Reading side-chain changes in a minibinder against a WGR domain-containing protein

The target is a WGR domain-containing protein from Cognatishimia: MAVCLLYQRRKARRPRFYRVEIAYDLFDNVAVLSEWGIAGGKASEARTTFSNLREASLEADRRRRRAQRKGYARFDRAVALI

The starting design is a helical minibinder of 91 residues: PSLEKRIFMQLQYQPGEPAEIGIQLIIAVKDGKISKKNKKLYVKTFKEAVKDFKDLVKDYKKKGKSKSKIALLKSIVNELKNIIKEIKKMH

The predicted pose of the binder on its target:
């Protein structure tokens, strides 16, 4: 069970991406995973685990706002569930 | 499941802006308070999602998609409506 937020910055020939994911693990802890880099290239990543959804949501919100301040814009992506 | 977890489960189906707004709503639910301005925003955002998913139900019925997929979409509509009711109760 996970929620994914995807952002893009198109200031160079090759766009950069920033992705933040909030995911429950098997122990009901909540991880905030971020991944970033040049689209199609090698990605950097960071992971932090929290004991509750509120703290994970706060961290995810902080990370997405930081990315937006750096010029990343939301990149709409439909979740293909159905 | 708690209201915040119910909201989180719905965000899995939501693209872009509803997902971002829903994260803010989860924080507000856990804080136990919501500004009048933010309450209006959250209700509006989730009402727009209800409409979008109702349109998907209609589209899937026209295209003859499976009954299980249509049932899933209908359950999403119903849960979003219930979440809107819960948002409206917040102070």
């Amino acid at each position: 069970m996970a929620v994914c937020l995807l952002y893009q910055r198109r200031k160079a020939r090759r766009p950069r991406f920033y992705r933040v994911e909030i995911a429950y693990d098997l122990f009901d802890n909540v991880a905030v995973l971020s991944e970033w880099g040049i689209a199609g290239g090698k990605a950097s990543e960071a992971r932090t685990t929290f004991s509750n959804l509120r703290e994970a949501s706060l961290e995810a919100d902080r990370r997405r706002r930081r990315a937006q301040r750096k010029g990343y814009a939301r990149f709409d992506r439909a979740v293909a569930l159905i | 499941p708690s209201l915040e977890k119910r909201i989180f489960m719905q965000l899995q189906y939501q693209p872009g802006e509803p997902a971002e707004i829903g994260i803010q709503l989860i924080i507000a639910v856990k804080d136990g308070k919501i500004s009048k301005k933010n309450k209006k925003l959250y209700v509006k955002t989730f009402k727009e999602a209800v409409k979008d998913f109702k349109d998907l139900v209609k589209d899937y019925k026209k295209k003859g998609k499976s009954k299980s997929k249509i049932a899933l979409l209908k359950s999403i509509v119903n849960e979003l409506k219930n979440i809107i009711k819960e948002i409206k109760k917040m102070h």

The site includes a largely hydrophobic patch formed by target Met1, Ala2, Val3, Ile22, Tyr24 and Leu53, along with the charged target residues Asp28, Arg54, Arg64 and Arg74. The binder's first two helices cover this surface, while its third and fourth meet Ile82 at the end of the target chain.

All structures and outcomes here are computed, and none has been checked by experiment. Each step applies changes to the incumbent, the best binder so far, and is judged against it.

Would p.Lys5Tyr/p.Pro15Glu/p.Ala19Met strengthen the binder's grip? No, the predicted grip is far weaker. Binder Lys5 lies against target Met1 and Tyr24 and forms a salt bridge with Asp28, whereas binder Pro15 and Ala19 only graze the target. Tyrosine cannot supply that positive charge, which may matter, but the variant has no reliable pose to inspect.

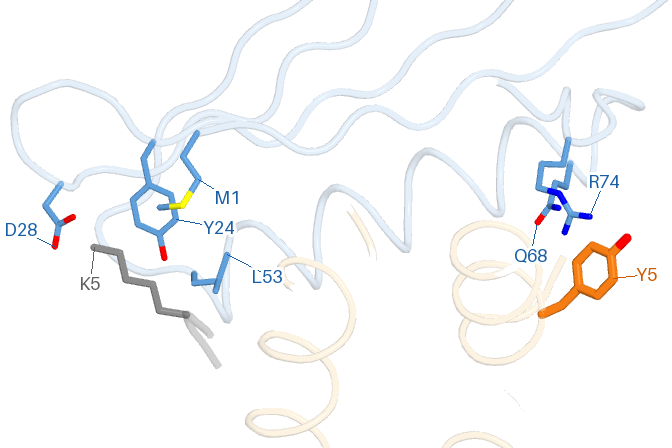
The p.Lys5Tyr change is overlaid on the earlier pose, with the old side chain gray, the new one orange, and target residues including Met1, Tyr24 and Asp28 blue. Here and below, any dashes link polar atoms that lie close in one sampled model; a bond that most other predictions lack is treated as absent in the text.

Is p.Lys5Arg/p.Ala19Tyr a gain, a loss or neutral for binding? It is a large predicted loss, with no dependable placement. Arginine keeps the charge at binder position 5, so charge there is not enough. Its shape may suit target Asp28 poorly, or tyrosine may be too bulky where binder Ala19 brushes target Val3 and Leu5.

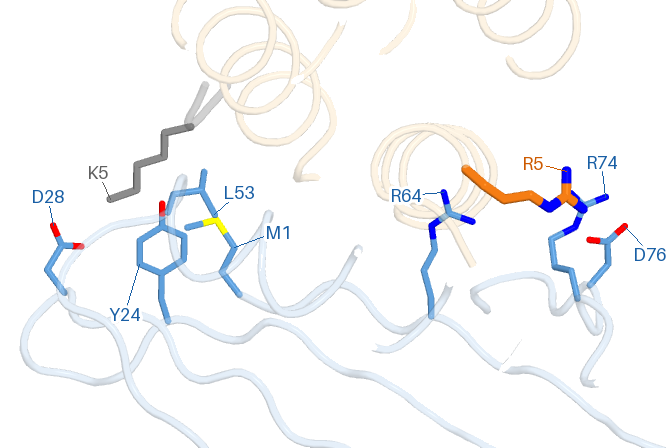
The p.Lys5Arg change is overlaid on the earlier pose near target Met1, Tyr24 and Asp28.

Is p.Asp31Gln/p.Leu73Ile likely to strengthen binding? No, predicted binding falls sharply and the pose becomes uncertain. Neutral glutamine cannot reproduce the salt bridge from binder Asp31 to target Arg54. Isoleucine branches closer to the backbone than leucine and might also disturb the fourth helix where it meets target Ile82.

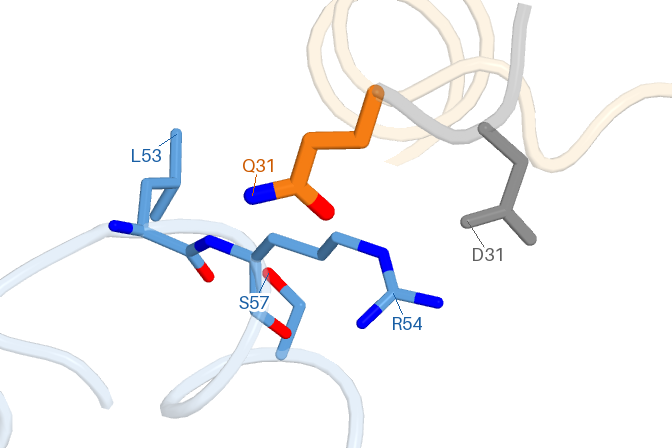
The p.Asp31Gln change is overlaid on the earlier pose beside target Leu53, Arg54 and Ser57.

How does p.Glu17Tyr/p.Ala19Trp/p.Tyr60Val alter recognition of the target? Predicted recognition worsens, so the starting design remains the incumbent. Two large rings replace second-helix residues that hardly reach the target, while a small valine replaces the tyrosine resting on target Ile82. Crowding and lost packing are both plausible, though the pose is too uncertain to tell.

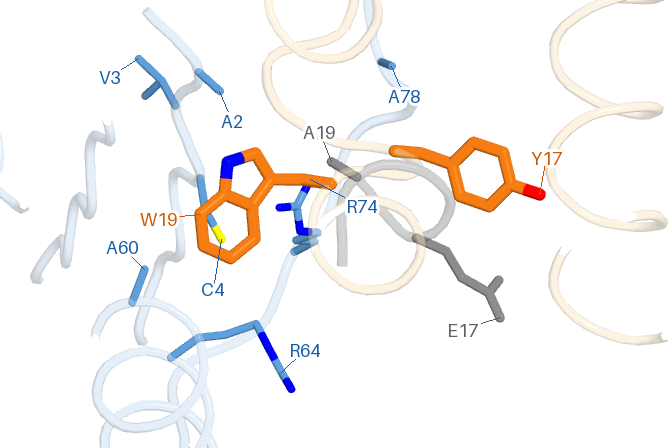
The changes p.Glu17Tyr/p.Ala19Trp appear with target Val3, Cys4, Arg64 and Arg74.

Would p.Phe8Met/p.Leu73Ala tighten the grip? No, the modelled grip weakens greatly, and no clear binding mode emerges. Binder Phe8 touches all six residues of the hydrophobic patch, and flexible methionine probably fills that space less well than a flat ring. Alanine also removes most of a side chain that meets target Ile82.

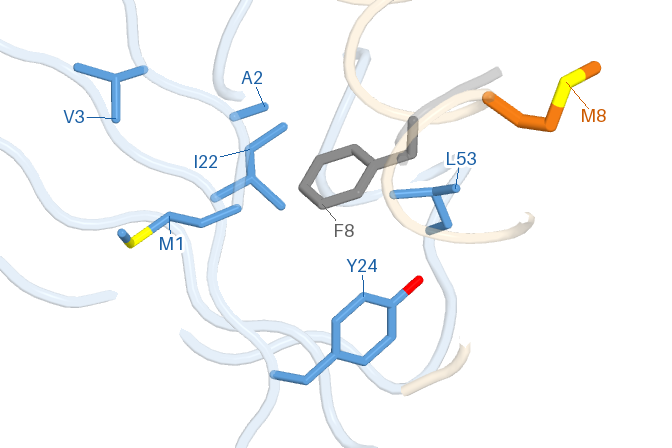
The p.Phe8Met change appears among target Met1, Ala2, Val3, Ile22, Tyr24 and Leu53.

Does p.Met9Ile/p.Glu17Lys/p.Lys30Asp count as a gain, a loss or neutral? It is a predicted gain, and all three changes carry forward. Binder Lys30 places a positive charge against target Arg54, whereas Asp30 keeps the contact and adds a salt bridge, a plausible benefit. Binder Ile9 retains the contact with target Met1, and binder Lys17 rests against target Arg74 despite their like charges. Elsewhere, binder Ile27 reaches target Asp61, while binder Glu4 leaves target Leu53. No single change can be credited.

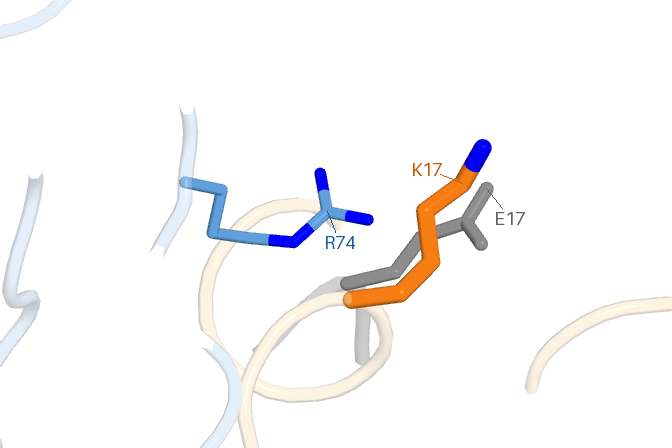
The p.Glu17Lys change appears beside target Arg74.

Is p.Phe8Leu/p.Gln12Ser likely to improve binding? No, binding is expected to be much weaker, with no trustworthy pose. Leucine offers the hydrophobic patch less surface than phenylalanine. Binder Gln12 lies against target Met1 and Ala2 and hydrogen-bonds to the latter's backbone, which serine may be too short to reach.

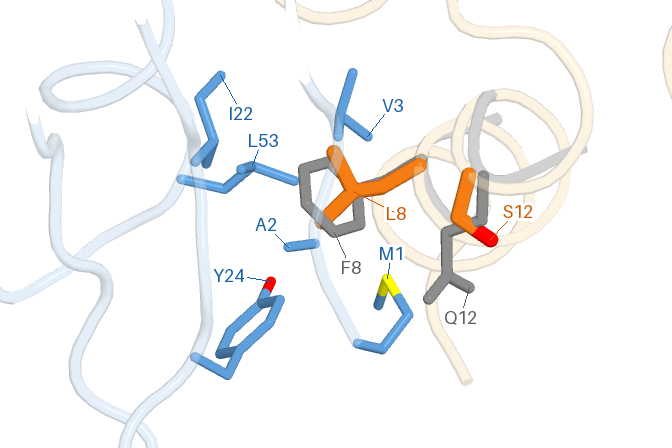
The changes p.Phe8Leu/p.Gln12Ser appear with target Met1, Ala2, Val3, Ile22, Tyr24 and Leu53.

What does p.Gln14Met/p.Lys17Asp do to recognition? Predicted recognition improves, and this variant becomes the incumbent. Binder Asp17 turns the like-charge pairing with target Arg74 into a salt bridge, although it sits near negative target Asp76. Binder position 14, in a loop, makes no lasting contact before or after. Target Ile82 gains packing from binder Tyr13 and a hydrogen bond to its backbone from binder Tyr60, while binder Glu20 loses a salt bridge to target Arg64. The benefit may therefore come partly from the target's tail.

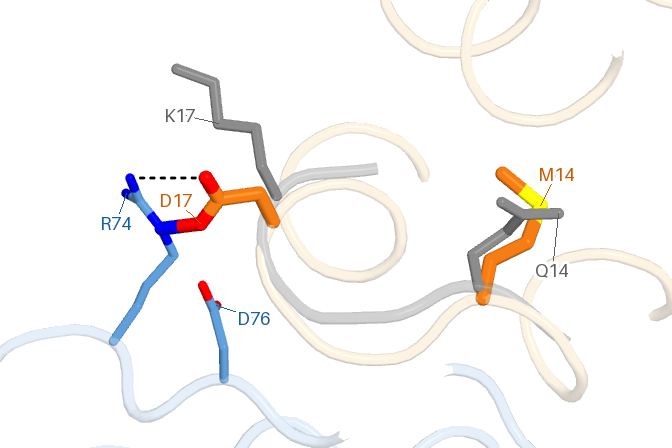
The changes p.Gln14Met/p.Lys17Asp appear with target Arg74 and Asp76.

Would p.Tyr13Asn/p.Lys69Gln give a firmer hold? No, the predicted hold weakens. Both original side chains lie against target Ile82, but the shorter asparagine only skims it and glutamine makes no consistent contact. Binder Leu72 also loses target Ile82, and binder Phe53 loses target Val79, suggesting looser packing around the whole hydrophobic tail. The return of the bridge from binder Glu20 to target Arg64 apparently does not compensate.

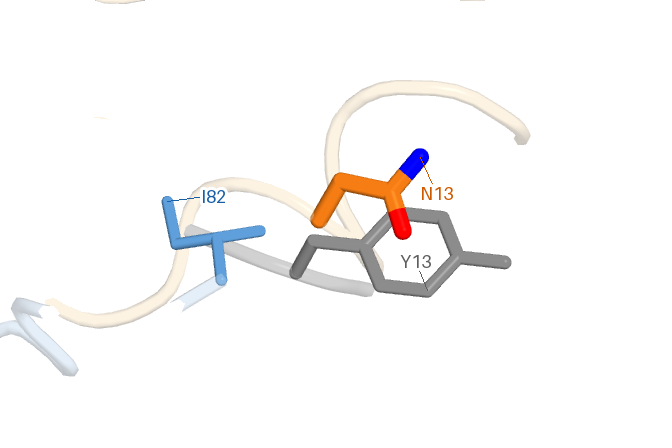
The p.Tyr13Asn change appears beside target Ile82.

Should p.Ile23Val/p.Lys69Arg/p.Ile76Trp be called a gain, a loss or neutral? It is a large computed loss. Binder Val23 still meets target Ile22 and Ser57, but binder Arg69 scarcely reaches target Ile82 and the tryptophan finds no stable partner. Binder Tyr13, Glu20 and Phe53 lose their packing against target Ile82, Tyr7 and Val79, respectively. Extra bulk in the fourth helix may shift the interface, or the smaller valine may seat it less well.

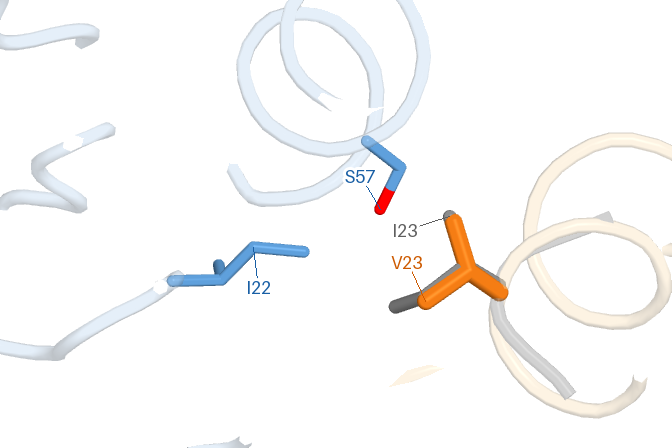
The p.Ile23Val change appears with target Ile22 and Ser57.

Is stronger binding likely from p.Phe8Leu/p.Ile23Val? No, predicted binding is far weaker, and the binder cannot be placed with confidence. Both changes keep hydrophobic character but trim side chains that share target Ile22 as a partner. This suggests that the patch needs the volume and shape as well as the hydrophobicity.

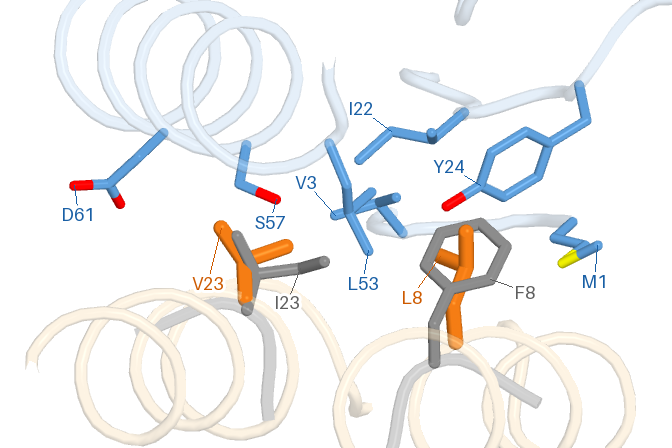
The changes p.Phe8Leu/p.Ile23Val appear with target Val3, Ile22, Tyr24, Leu53 and Ser57.

How does p.Lys5Tyr/p.Gln12Ile/p.Leu72Trp affect recognition? Modelled recognition worsens greatly. Binder Tyr5 keeps target Tyr24 but loses the salt bridge to Asp28, and binder Ile12 touches target Met1 and Ala2 without the backbone hydrogen bond. Binder Trp72 meets target Leu81 in place of Ile82. Binder Phe8 also loses target Met1 and Ala2, and binder Ile9 loses target Met1. New contacts from binder Glu20 to target Arg64 and binder Ile23 to target Leu5 do not rescue it. The lost polar links may help position the first helix.

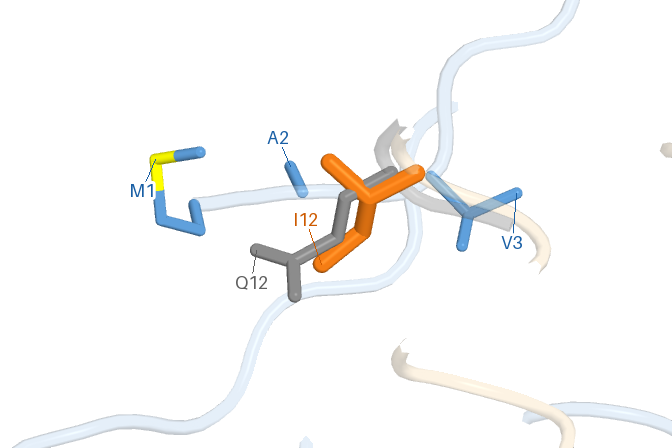
The p.Gln12Ile change appears beside target Met1, Ala2 and Val3.

Would p.Phe8Val/p.Asp17Tyr strengthen the grip? No, the predicted grip is much poorer, with no settled pose. Valine is probably too small to span the hydrophobic patch and is less suited to a helix, while tyrosine gives up the charge that pairs with target Arg74.

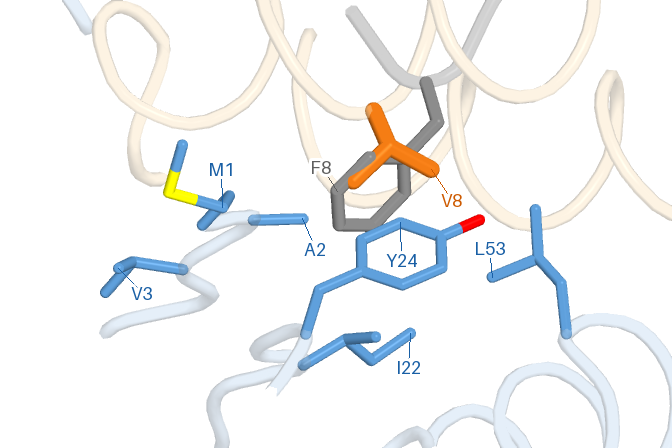
The p.Phe8Val change appears among target Met1, Ala2, Val3, Ile22, Tyr24 and Leu53.

Is p.Lys5His/p.Phe8Leu/p.Ile26Glu a gain, a loss or neutral? It is a large predicted loss that leaves the placement unresolved. Mostly neutral histidine is a poor partner for target Asp28, leucine replaces the central ring, and glutamate puts a charge where binder Ile26 meets hydrophobic target Leu53. Any of the three could contribute.

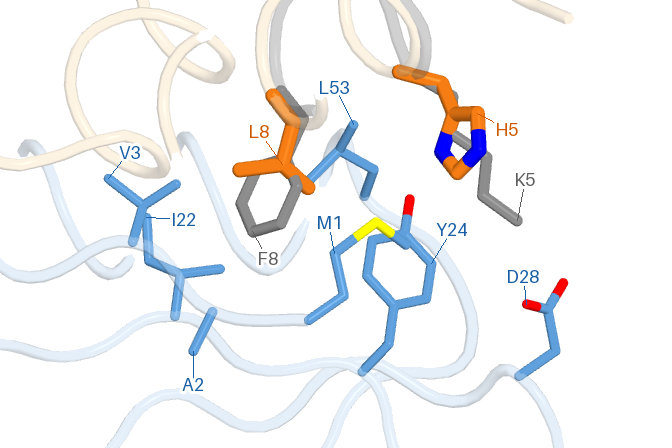
The changes p.Lys5His/p.Phe8Leu are overlaid on the earlier pose near target Met1, Ile22, Tyr24, Asp28 and Leu53.

Is p.Asp17Lys/p.Asp30Ala likely to strengthen binding? Yes, predicted binding improves greatly, making this the incumbent. Binder Lys17 gives up the salt bridge to target Arg74 but still lies against it, and gains a backbone hydrogen bond with target Asp76 in place of a like-charge pairing. Binder Ala30 keeps contact with target Arg54 without a salt bridge. Binder Lys5 regains target Met1, while binder Glu20 loses its packing against target Tyr7. Relief of repulsion near target Asp76 and alanine's preference for helices may help, but the contacts do not explain so large a gain.

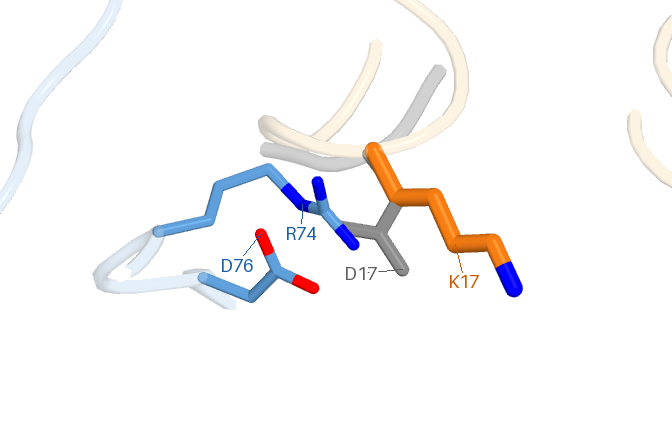
The p.Asp17Lys change appears with target Arg74 and Asp76.

How does p.Lys17Asn/p.Leu56Ser alter recognition? Predicted recognition worsens. The shorter asparagine only brushes target Arg74 and Asp76, losing the packing and the backbone hydrogen bond. Serine gives up leucine's faint contact with target Val79, and binder Pro15 loses that residue too. Either change could loosen the fit along this target loop.

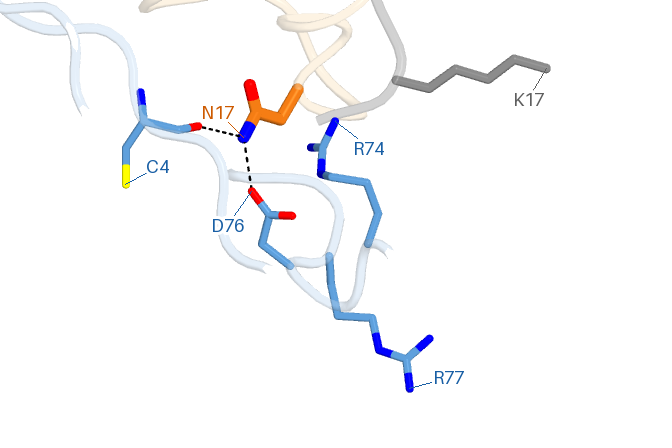
The p.Lys17Asn change appears near target Arg74, Asp76 and Arg77, with the old binder overlaid on the new pose.

Would p.Ile23Gln/p.Asp31Lys make the binder hold more tightly? No, the computed hold is far weaker, and no reliable pose results. Glutamine brings a polar group to where isoleucine meets target Ile22 and Ser57. Lysine reverses the charge that pairs with target Arg54, probably turning attraction into repulsion.

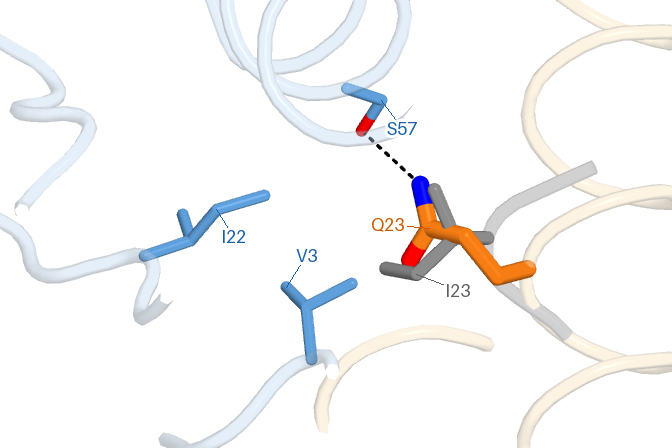
The p.Ile23Gln change appears with target Val3, Ile22 and Ser57.

The best design overall carries p.Met9Ile/p.Gln14Met/p.Glu17Lys/p.Lys30Ala and is predicted to bind far better than the start: PSLEKRIFIQLQYMPGKPAEIGIQLIIAVADGKISKKNKKLYVKTFKEAVKDFKDLVKDYKKKGKSKSKIALLKSIVNELKNIIKEIKKMH

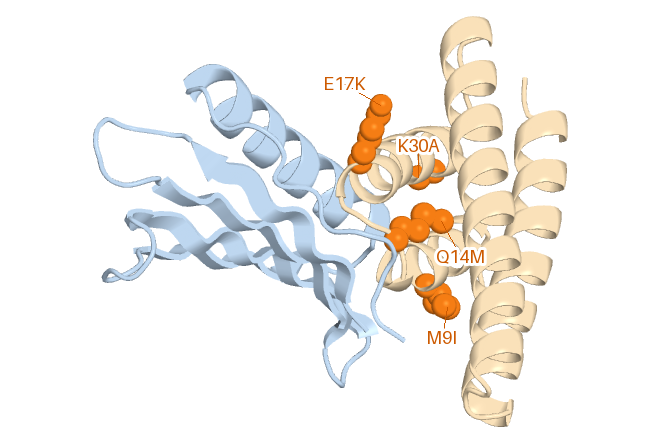
The whole final complex shows the target in pale blue and the binder in pale orange, with side chains that differ from the start as orange spheres.

Because every step combines changes, the preferences at individual positions are inferences. The predictions favor a well-filled hydrophobic center, with the ring of binder Phe8 across the target's patch, binder Ile23 against target Ile22, and binder Ile26 against target Leu53. Around it they favor matched polar partners: binder Lys5 for target Asp28, binder Gln12 for the backbone of target Ala2, and binder Asp31 for target Arg54. They also favor enclosing target Ile82 with the rings and long side chains of binder Tyr13, Tyr60, Lys69, Leu72 and Leu73.

Variants fare worse when they shrink binder Phe8 or Ile23, replace those polar partners, put bulk at binder position 19, or disturb the packing around the target's tail. Charge matching alone is a poor guide at binder positions 17 and 30, where the predictions favor lysine and alanine together over two aspartates that each form a salt bridge.